# Tuning a minibinder against a CBS domain protein

The starting design is a 78-residue minibinder that lays its fourth strand along a strand of the target, a CBS domain-containing protein from Chloroflexota.

Target: MAHQVKDWMSSPVIVIDPDSCVNYALTLMRRRRIHSLVVVLNDSESRYGILTSTDIRNKILAAERQPAEVAVREIMTAPVLTAQADWSLTECSRRMQAAHINHMPVVDENNQLVGIISTTDLFVAAEEIGWEGNP

Starting binder: RRRRRRRRRLFFFPFKPVRIRLDEVDDEDGEKYYYEFEIETKNSPVYFVVPAGSSREKILELLRSLLRFSGSGGVLLV

Computed backbone of the complex, before any changes:
């Protein structure tokens, strides 16, 4: 019962704005050695987006676009649902599957952003806990 | 390569203090800077990053959205 999203989420989380160009996102990912960024949408519901290195590979590299000419909002996944820091890993996995997403920003009980959780994080947790571990 | 670092305390009126660290980071090519704002949370810091040319108004608007304050309190760098 002690294995929660907050125990396995990636921290610290890096946040950018949707109007930044993708070349800045690439620089951040390289320098911080991370593969995903949270995007703050600045909408009335304070929702988030997610930009991943996979998005850039698929939508910039494979499409032969210039990262400096593309805004993050053009290739990010948005809006995304958030995970609660106290969810079980199983609950988080079920939510990701139902929404067809691989990343979720994580918020605490005050709805403040505290991390990012991915299917890779869940897989790492399963390897560390054991596949029969509790949800 | 040199990085300038400043530590500032950001007050979201009327709520909790937020520490801001402003980093101006040279690209290896020397053409890009960004501002990095470190926001303390209960668990670990959140880093909000914008290009150095971003307007003060845009930065404050995004910070308010990110921090999800219900009030429209000001942001003050000290």
């Amino acid at each position: 019962m002690a294995h929660q999203v907050k125990d396995w989420m990636s921290s610290p989380v890096i946040v950018i704005d949707p109007d930044s160009c993708v070349n800045y996102a690439l620089t951040l990912m390289r320098r911080r050695r991370i593969h995903s960024l949270v995007v703050v949408l600045n909408d009335s519901e304070s929702r988030y987006g997610i930009l991943t290195s996979t998005d850039i590979r698929n939508k910039i590299l494979a499409a032969e676009r210039q990262p400096a000419e593309v805004a993050v909002r053009e290739i990010m996944t948005a809006p995304v649902l958030t995970a609660q820091a106290d969810w079980s890993l199983t609950e988080c996995s079920r939510r990701m599957q139902a929404a067809h997403i691989n990343h979720m920003p994580v918020v605490d009980e005050n709805n403040q952003l505290v991390g990012i959780i991915s299917t890779t994080d869940l897989f790492v947790a399963a390897e560390e806990i054991g596949w029969e571990g509790n949800p | 390569r040199r990085r300038r670092r400043r530590r500032r305390r950001l007050f979201f009126f009327p709520f909790k203090p937020v520490r801001i660290r402003l980093d101006e980071v040279d690209d290896e090519d020397g053409e890009k800077y960004y501002y990095e704002f470190e926001i303390e949370t209960k668990n670990s810091p959140v880093y909000f990053v914008v290009p150095a040319g971003s307007s003060r108004e845009k930065i404050l608007e995004l910070l308010r959205s990110l921090l999800r304050f219900s009030g429209s309190g000001g942001v003050l760098l000290v």

Binder Y47 and V49 make backbone hydrogen bonds with the target's V13–V15 stretch. On one side of this pairing, the binder's sheet meets the target helix carrying Y24, L28, R31 and R32. On the other, the binder's helix lies against target D17, V40 and N42. All structures here are models, and the effects on binding are estimates that no experiment has checked.

Each mutant is compared with the parent sequence, meaning the best binder so far.

## The paired strand and neighboring helix

The first mutant is E28→D/Y47→F/L66→F. Binder E28 grazes target R31, Y47 rests on target P12, I14 and R32, and L66 touches target V15 and L113. It comes out behind in the prediction, with no reliable placement on the target. Losing the tyrosine hydroxyl or crowding the helix with phenylalanine could be responsible, but the mutations cannot be separated.

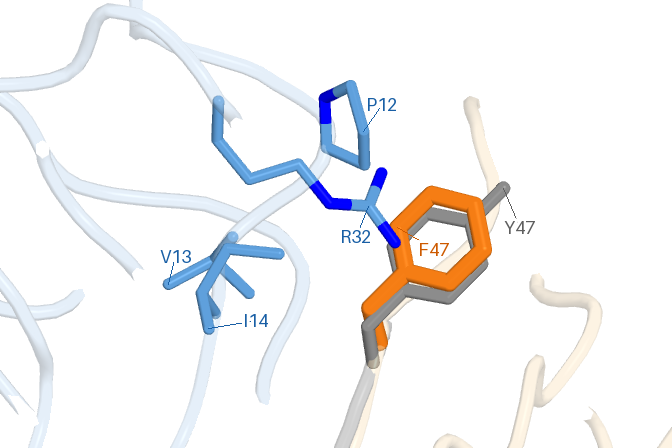
Y47→F near target P12, V13, I14 and R32, with the old side chain gray, the new one orange and the target's residues blue. These views use one predicted model apiece and draw its polar contacts as dashes; the discussion ignores those that don't recur across predictions.

Y47→W/L62→N changes the same tyrosine, along with a leucine lying on target D17, V40 and N42. This is a poorer predicted binder, again without a dependable pose. Tryptophan may be too bulky for the site, or asparagine too short and polar to cover target V40.

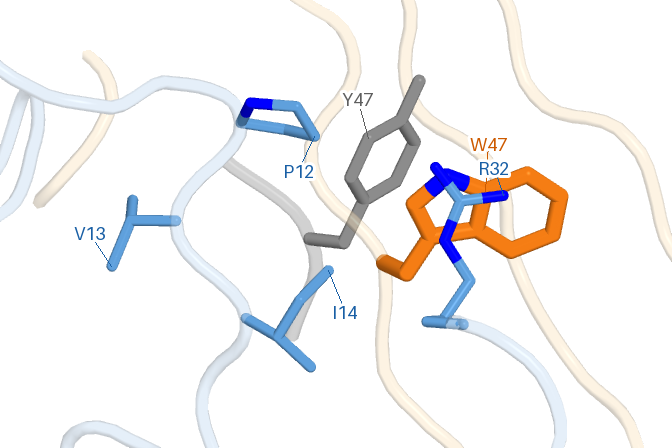
Y47→W beside target P12, V13, I14 and R32.

L62→R alone replaces that leucine over target D17, V40 and N42. The modelled interface improves, and this becomes the parent sequence. The arginine forms a salt bridge with target D17 while touching P18, V40 and N42, and binder V49 extends the backbone pairing to D17. Arginine probably suits this mixed patch because its long stem can pack while its tip meets the acid.

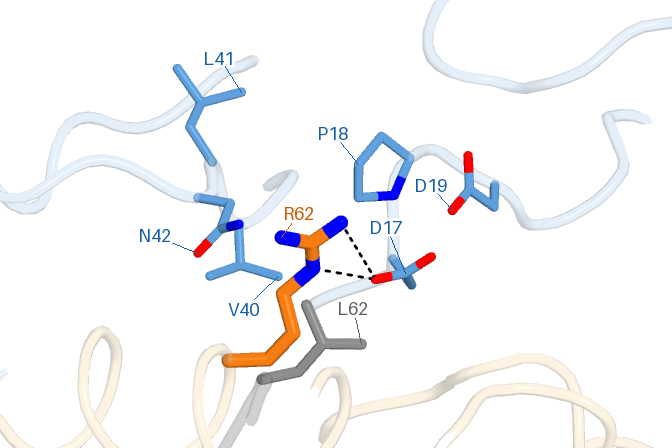
L62→R among target D17, P18, D19, V40, L41 and N42.

## The loops and strand ends

In P45→T/S72→L, the proline opens the binder's fourth strand and touches target P12, while the loop serine has no lasting contact. The pair is computed to be unfavorable. No pose is trustworthy enough to explain why.

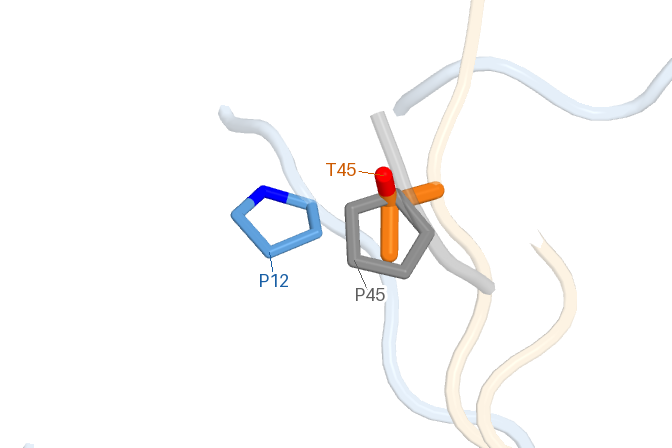
P45→T next to target P12.

R68→E reverses the charge of a loop residue that hydrogen bonds to target S46, Y48 and N111. The mutant is expected to be a weaker binder. The glutamate holds no steady contact, and a negative charge may be unwelcome so close to target E45.

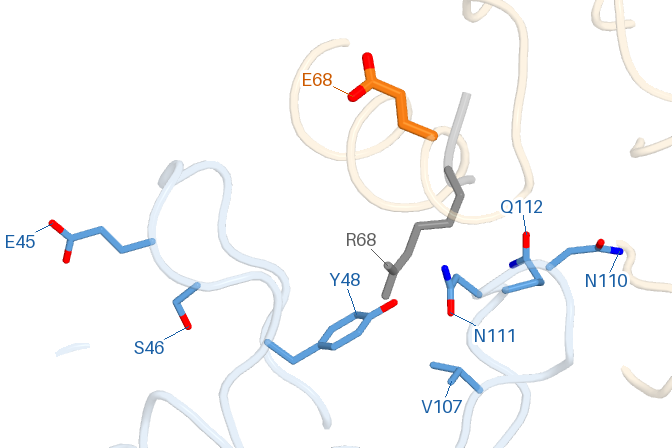
R68→E with target E45, S46, Y48, N110, N111 and Q112.

D26→L/D27→N/P45→T removes two acids that skim the target helix around Y24, plus the proline on target P12. It comes out ahead in the prediction, and all three mutations are kept. Binder L26 and N27 make no stable contact, T45 still touches target P12, and binder Y33 now packs against target Y24 and T27. The sheet may have settled differently, though no single mutation can take the credit. Evidently T45 is acceptable in this company.

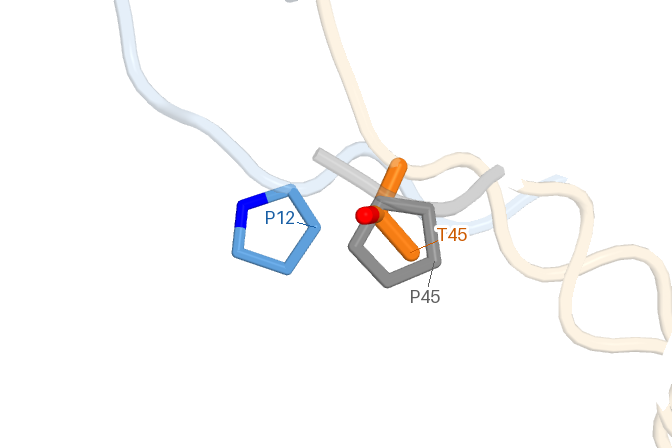
P45→T against target P12.

## The sheet face and helix contacts

E36→Q/S70→V alters a strand glutamate salt-bridged to target R32 and a loop serine that brushes target N110. The modelled interface deteriorates sharply. Q36 keeps only a hydrogen bond to the arginine, while the V70 backbone bonds to target Q112. Losing the charge pair is a plausible cause, although binder V46 and F48 also give up some packing.

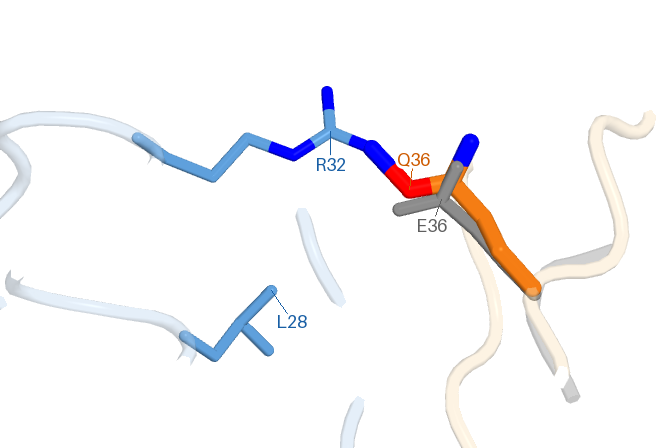
E36→Q near target L28 and R32.

F48→N/V49→W/L66→M reaches into the center of the interface. Binder F48 covers target V15, D17 and V40, V49 pairs with V15 and touches L28, and L66 sits on V15 and V40. The result is a far poorer predicted binder that finds no convincing pose. Asparagine probably covers the nonpolar patch badly, and tryptophan may not fit where valine did.

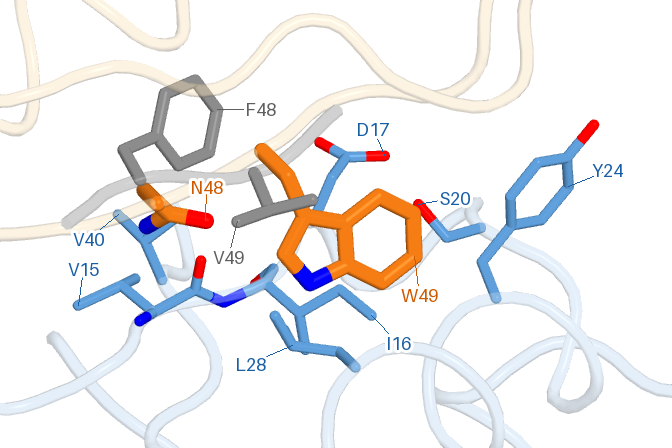
V49→W and F48→N, laid onto the earlier design's pose, with target V15, I16, D17, Y24, L28 and V40.

S65→T adds a methyl group to a helix residue that hydrogen bonds with target L41, N42 and R47. The prediction is essentially unchanged, so the parent sequence stays. Threonine keeps the N42 bond and packs on target V40 but drops the other bonds, perhaps an even trade.

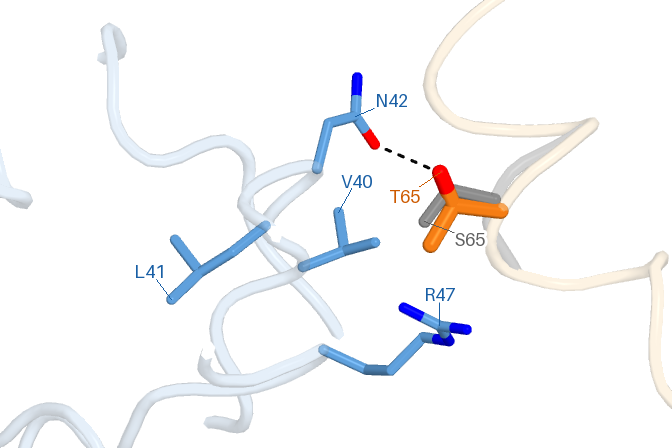
S65→T beside target V40, L41, N42 and R47.

E61→R/R62→P changes adjacent helix residues: the glutamate bonds to target N42, and the arginine bridges target D17 and D19. This is computed to be unfavorable. Both replacements merely pack on N42, and binder K58 also loses its salt bridge to target D19. The lost charge pairs likely matter, and proline, lacking a backbone NH, may also distort the helix.

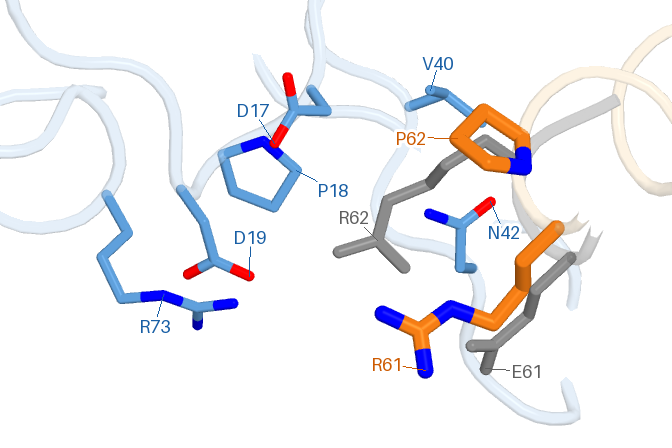
R62→P and E61→R with target D17, P18, D19, V40, N42 and R73.

## The nonpolar patch and the periphery

F48→L/R68→G trims the ring over target V15, D17 and V40 and removes an arginine that, in the current model, only grazes target R47, N110 and N111. The mutant is expected to be a stronger binder and becomes the parent sequence. L48 retains the V15 contact, and G68 hardly reaches the target. Elsewhere, binder Y34 gains packing on target S20 and a bond to the C21 backbone, while binder E36 swaps its R32 salt bridge for a bond to target Y24. Less bulk may let the binder reseat, though either mutation could be behind that. The arginine at 68 is apparently dispensable here.

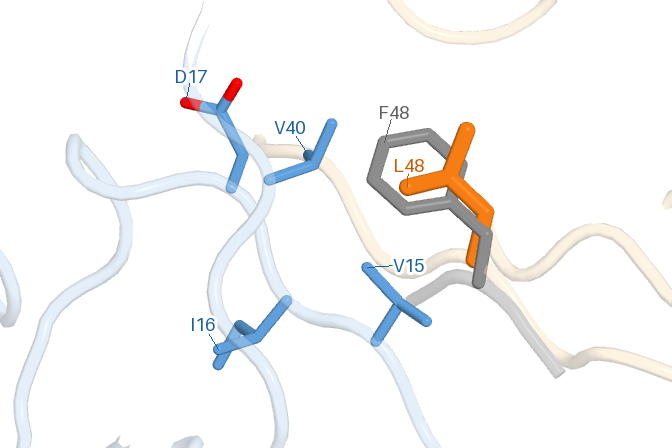
F48→L by target V15, I16, D17 and V40.

R2→P changes a residue near the binder's N terminus with no persistent target contact. The predicted binding stays level, and the mutation is dropped. Proline makes no contact either, as fits a position away from the interface.

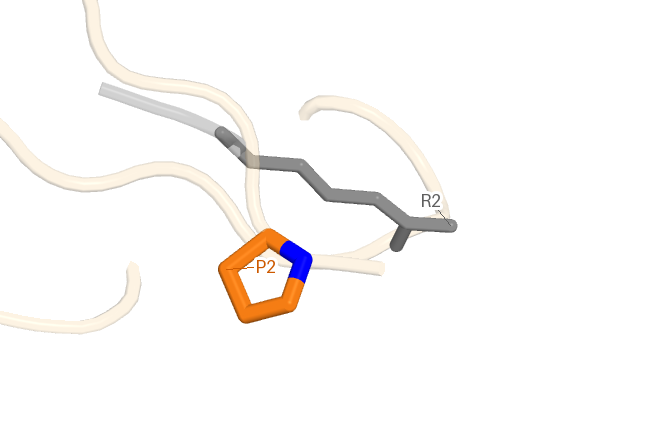
R2→P, with the old binder laid onto the new pose and no target residue near enough to draw.

V46→I/S65→T enlarges a strand valine touching target V13 and a serine whose backbone bonds to target R47. The modelled interface improves, and both are carried forward. I46 reaches target L113 as well as V13, and T65 packs on target V40, R47 and Y48, with a backbone bond to Y48. Binder T41 and S44 also gain hydrogen bonds to target Q112. The added carbons probably fill small gaps. S65→T was neutral alone, which hints at isoleucine's contribution, but that was in a different parent sequence.

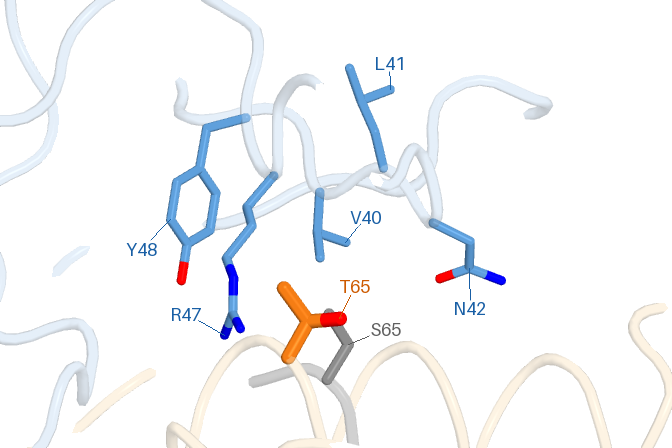
S65→T among target V40, L41, N42, R47 and Y48.

D29→S/V49→A combines a loop position that stays off the target with the valine packed against target I16, Y24 and L28. It comes out about even in the prediction and is not kept. S29 remains out of contact. A49 loses I16 and L28 but preserves the backbone bonds to target V15 and D17, suggesting those matter more than the side chain.

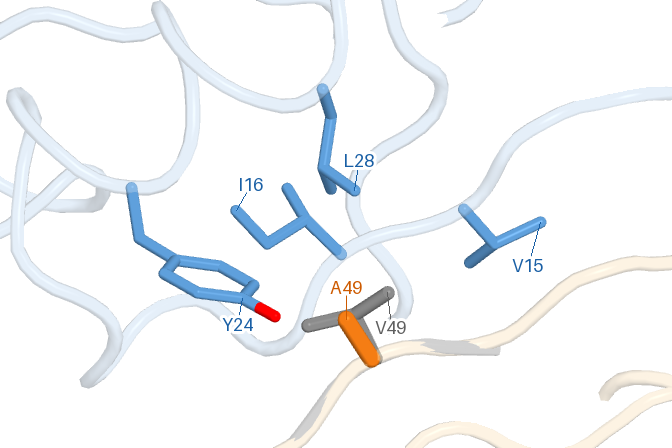
V49→A near target V15, I16, Y24 and L28.

S44→A/V49→A shortens the same valine and a loop serine that bonds to target Q112 and touches V114. The computed effect is negligible, leaving the parent sequence in place. A49 behaves as before, and A44 keeps V114 while losing the Q112 bond, which therefore seems expendable by itself.

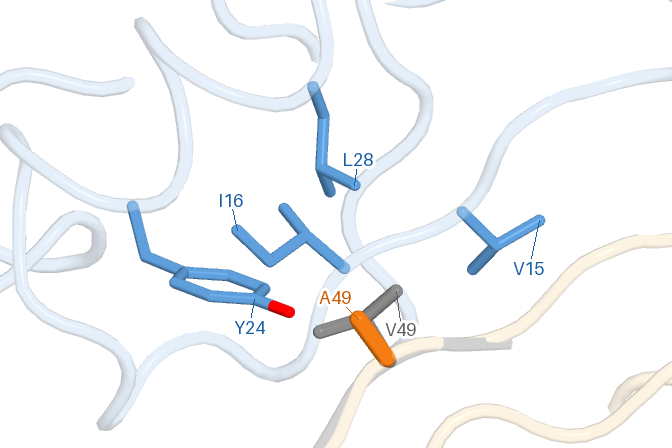
V49→A with target V15, I16, Y24 and L28.

## The sheet tyrosines and nearby loops

Y34→F/Y47→H changes two tyrosines. Binder Y34 touches target S20 and Y24 and bonds to the C21 backbone, while Y47 lies on target P12, I14 and R32. The mutant falls far behind in the prediction. F34 retains only Y24, whereas H47 keeps the old contacts and adds a bond to R32. That points toward the missing Y34 hydroxyl, although histidine's smaller, more polar ring and the loss of binder T41's contact with target Q112 may contribute.

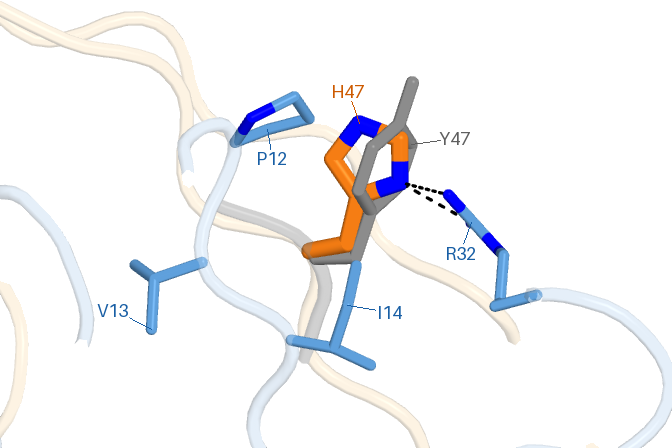
Y47→H against target P12, V13, I14 and R32.

E38→V/N43→K/G71→E alters a strand position and two loop positions, none in steady contact with the target. It is a poorer predicted binder. V38 and E71 stay unengaged, and K43 forms salt bridges with target D108 and E109, but binder T41 and S44 lose their bonds to target Q112. The lysine may pull its loop out of place, and exposed salt bridges often repay little.

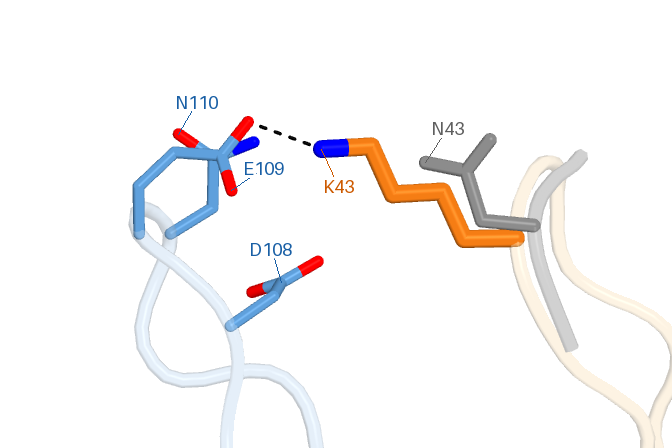
N43→K near target D108, E109 and N110.

## What this target wants

The best design carries D26→L/D27→N/P45→T/V46→I/F48→L/L62→R/S65→T/R68→G. It is expected to be a much stronger binder than the starting design, and its interface is modelled with confidence.

Final binder: RRRRRRRRRLFFFPFKPVRIRLDEVLNEDGEKYYYEFEIETKNSTIYLVVPAGSSREKILERLRTLLGFSGSGGVLLV

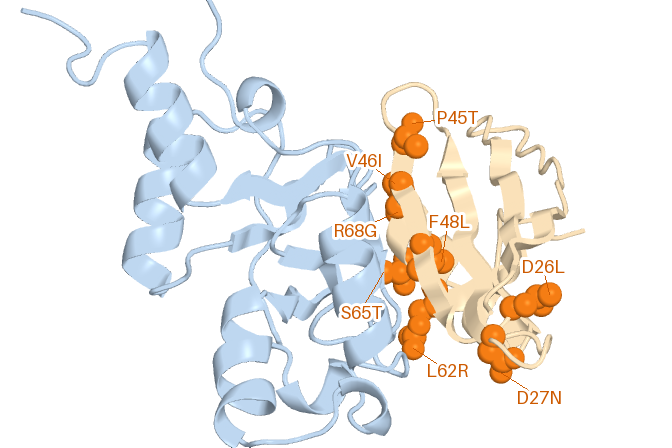
The final complex, with the target pale blue, the binder pale orange and side chains that differ from the start as orange spheres.

The predictions favor a binder strand, positions 45–49, paired through its backbone with target V13, V15 and D17. Moderately sized aliphatic side chains, binder I46, L48 and L66, cover the patch formed by target V13, V15, V40 and L113, with T65 at its edge. Position 49 accepts valine or alanine.

Around that core, the models favor positive charge facing target D17 and D19, supplied by binder K58 and R62. Arginine at 62 is the one gain shown by a lone mutation. Toward the target's helix, they favor tyrosines at binder 34 and 47, and a glutamate at 36 near target R31 and R32. That evidence is less direct, since those positions only changed alongside others.

The predictions argue against glutamate at binder 68 and, more tentatively, against proline at 62, a polar residue at 48 or a bulky ring at 49. They also give no reason to add a peripheral salt bridge at the expense of existing loop contacts.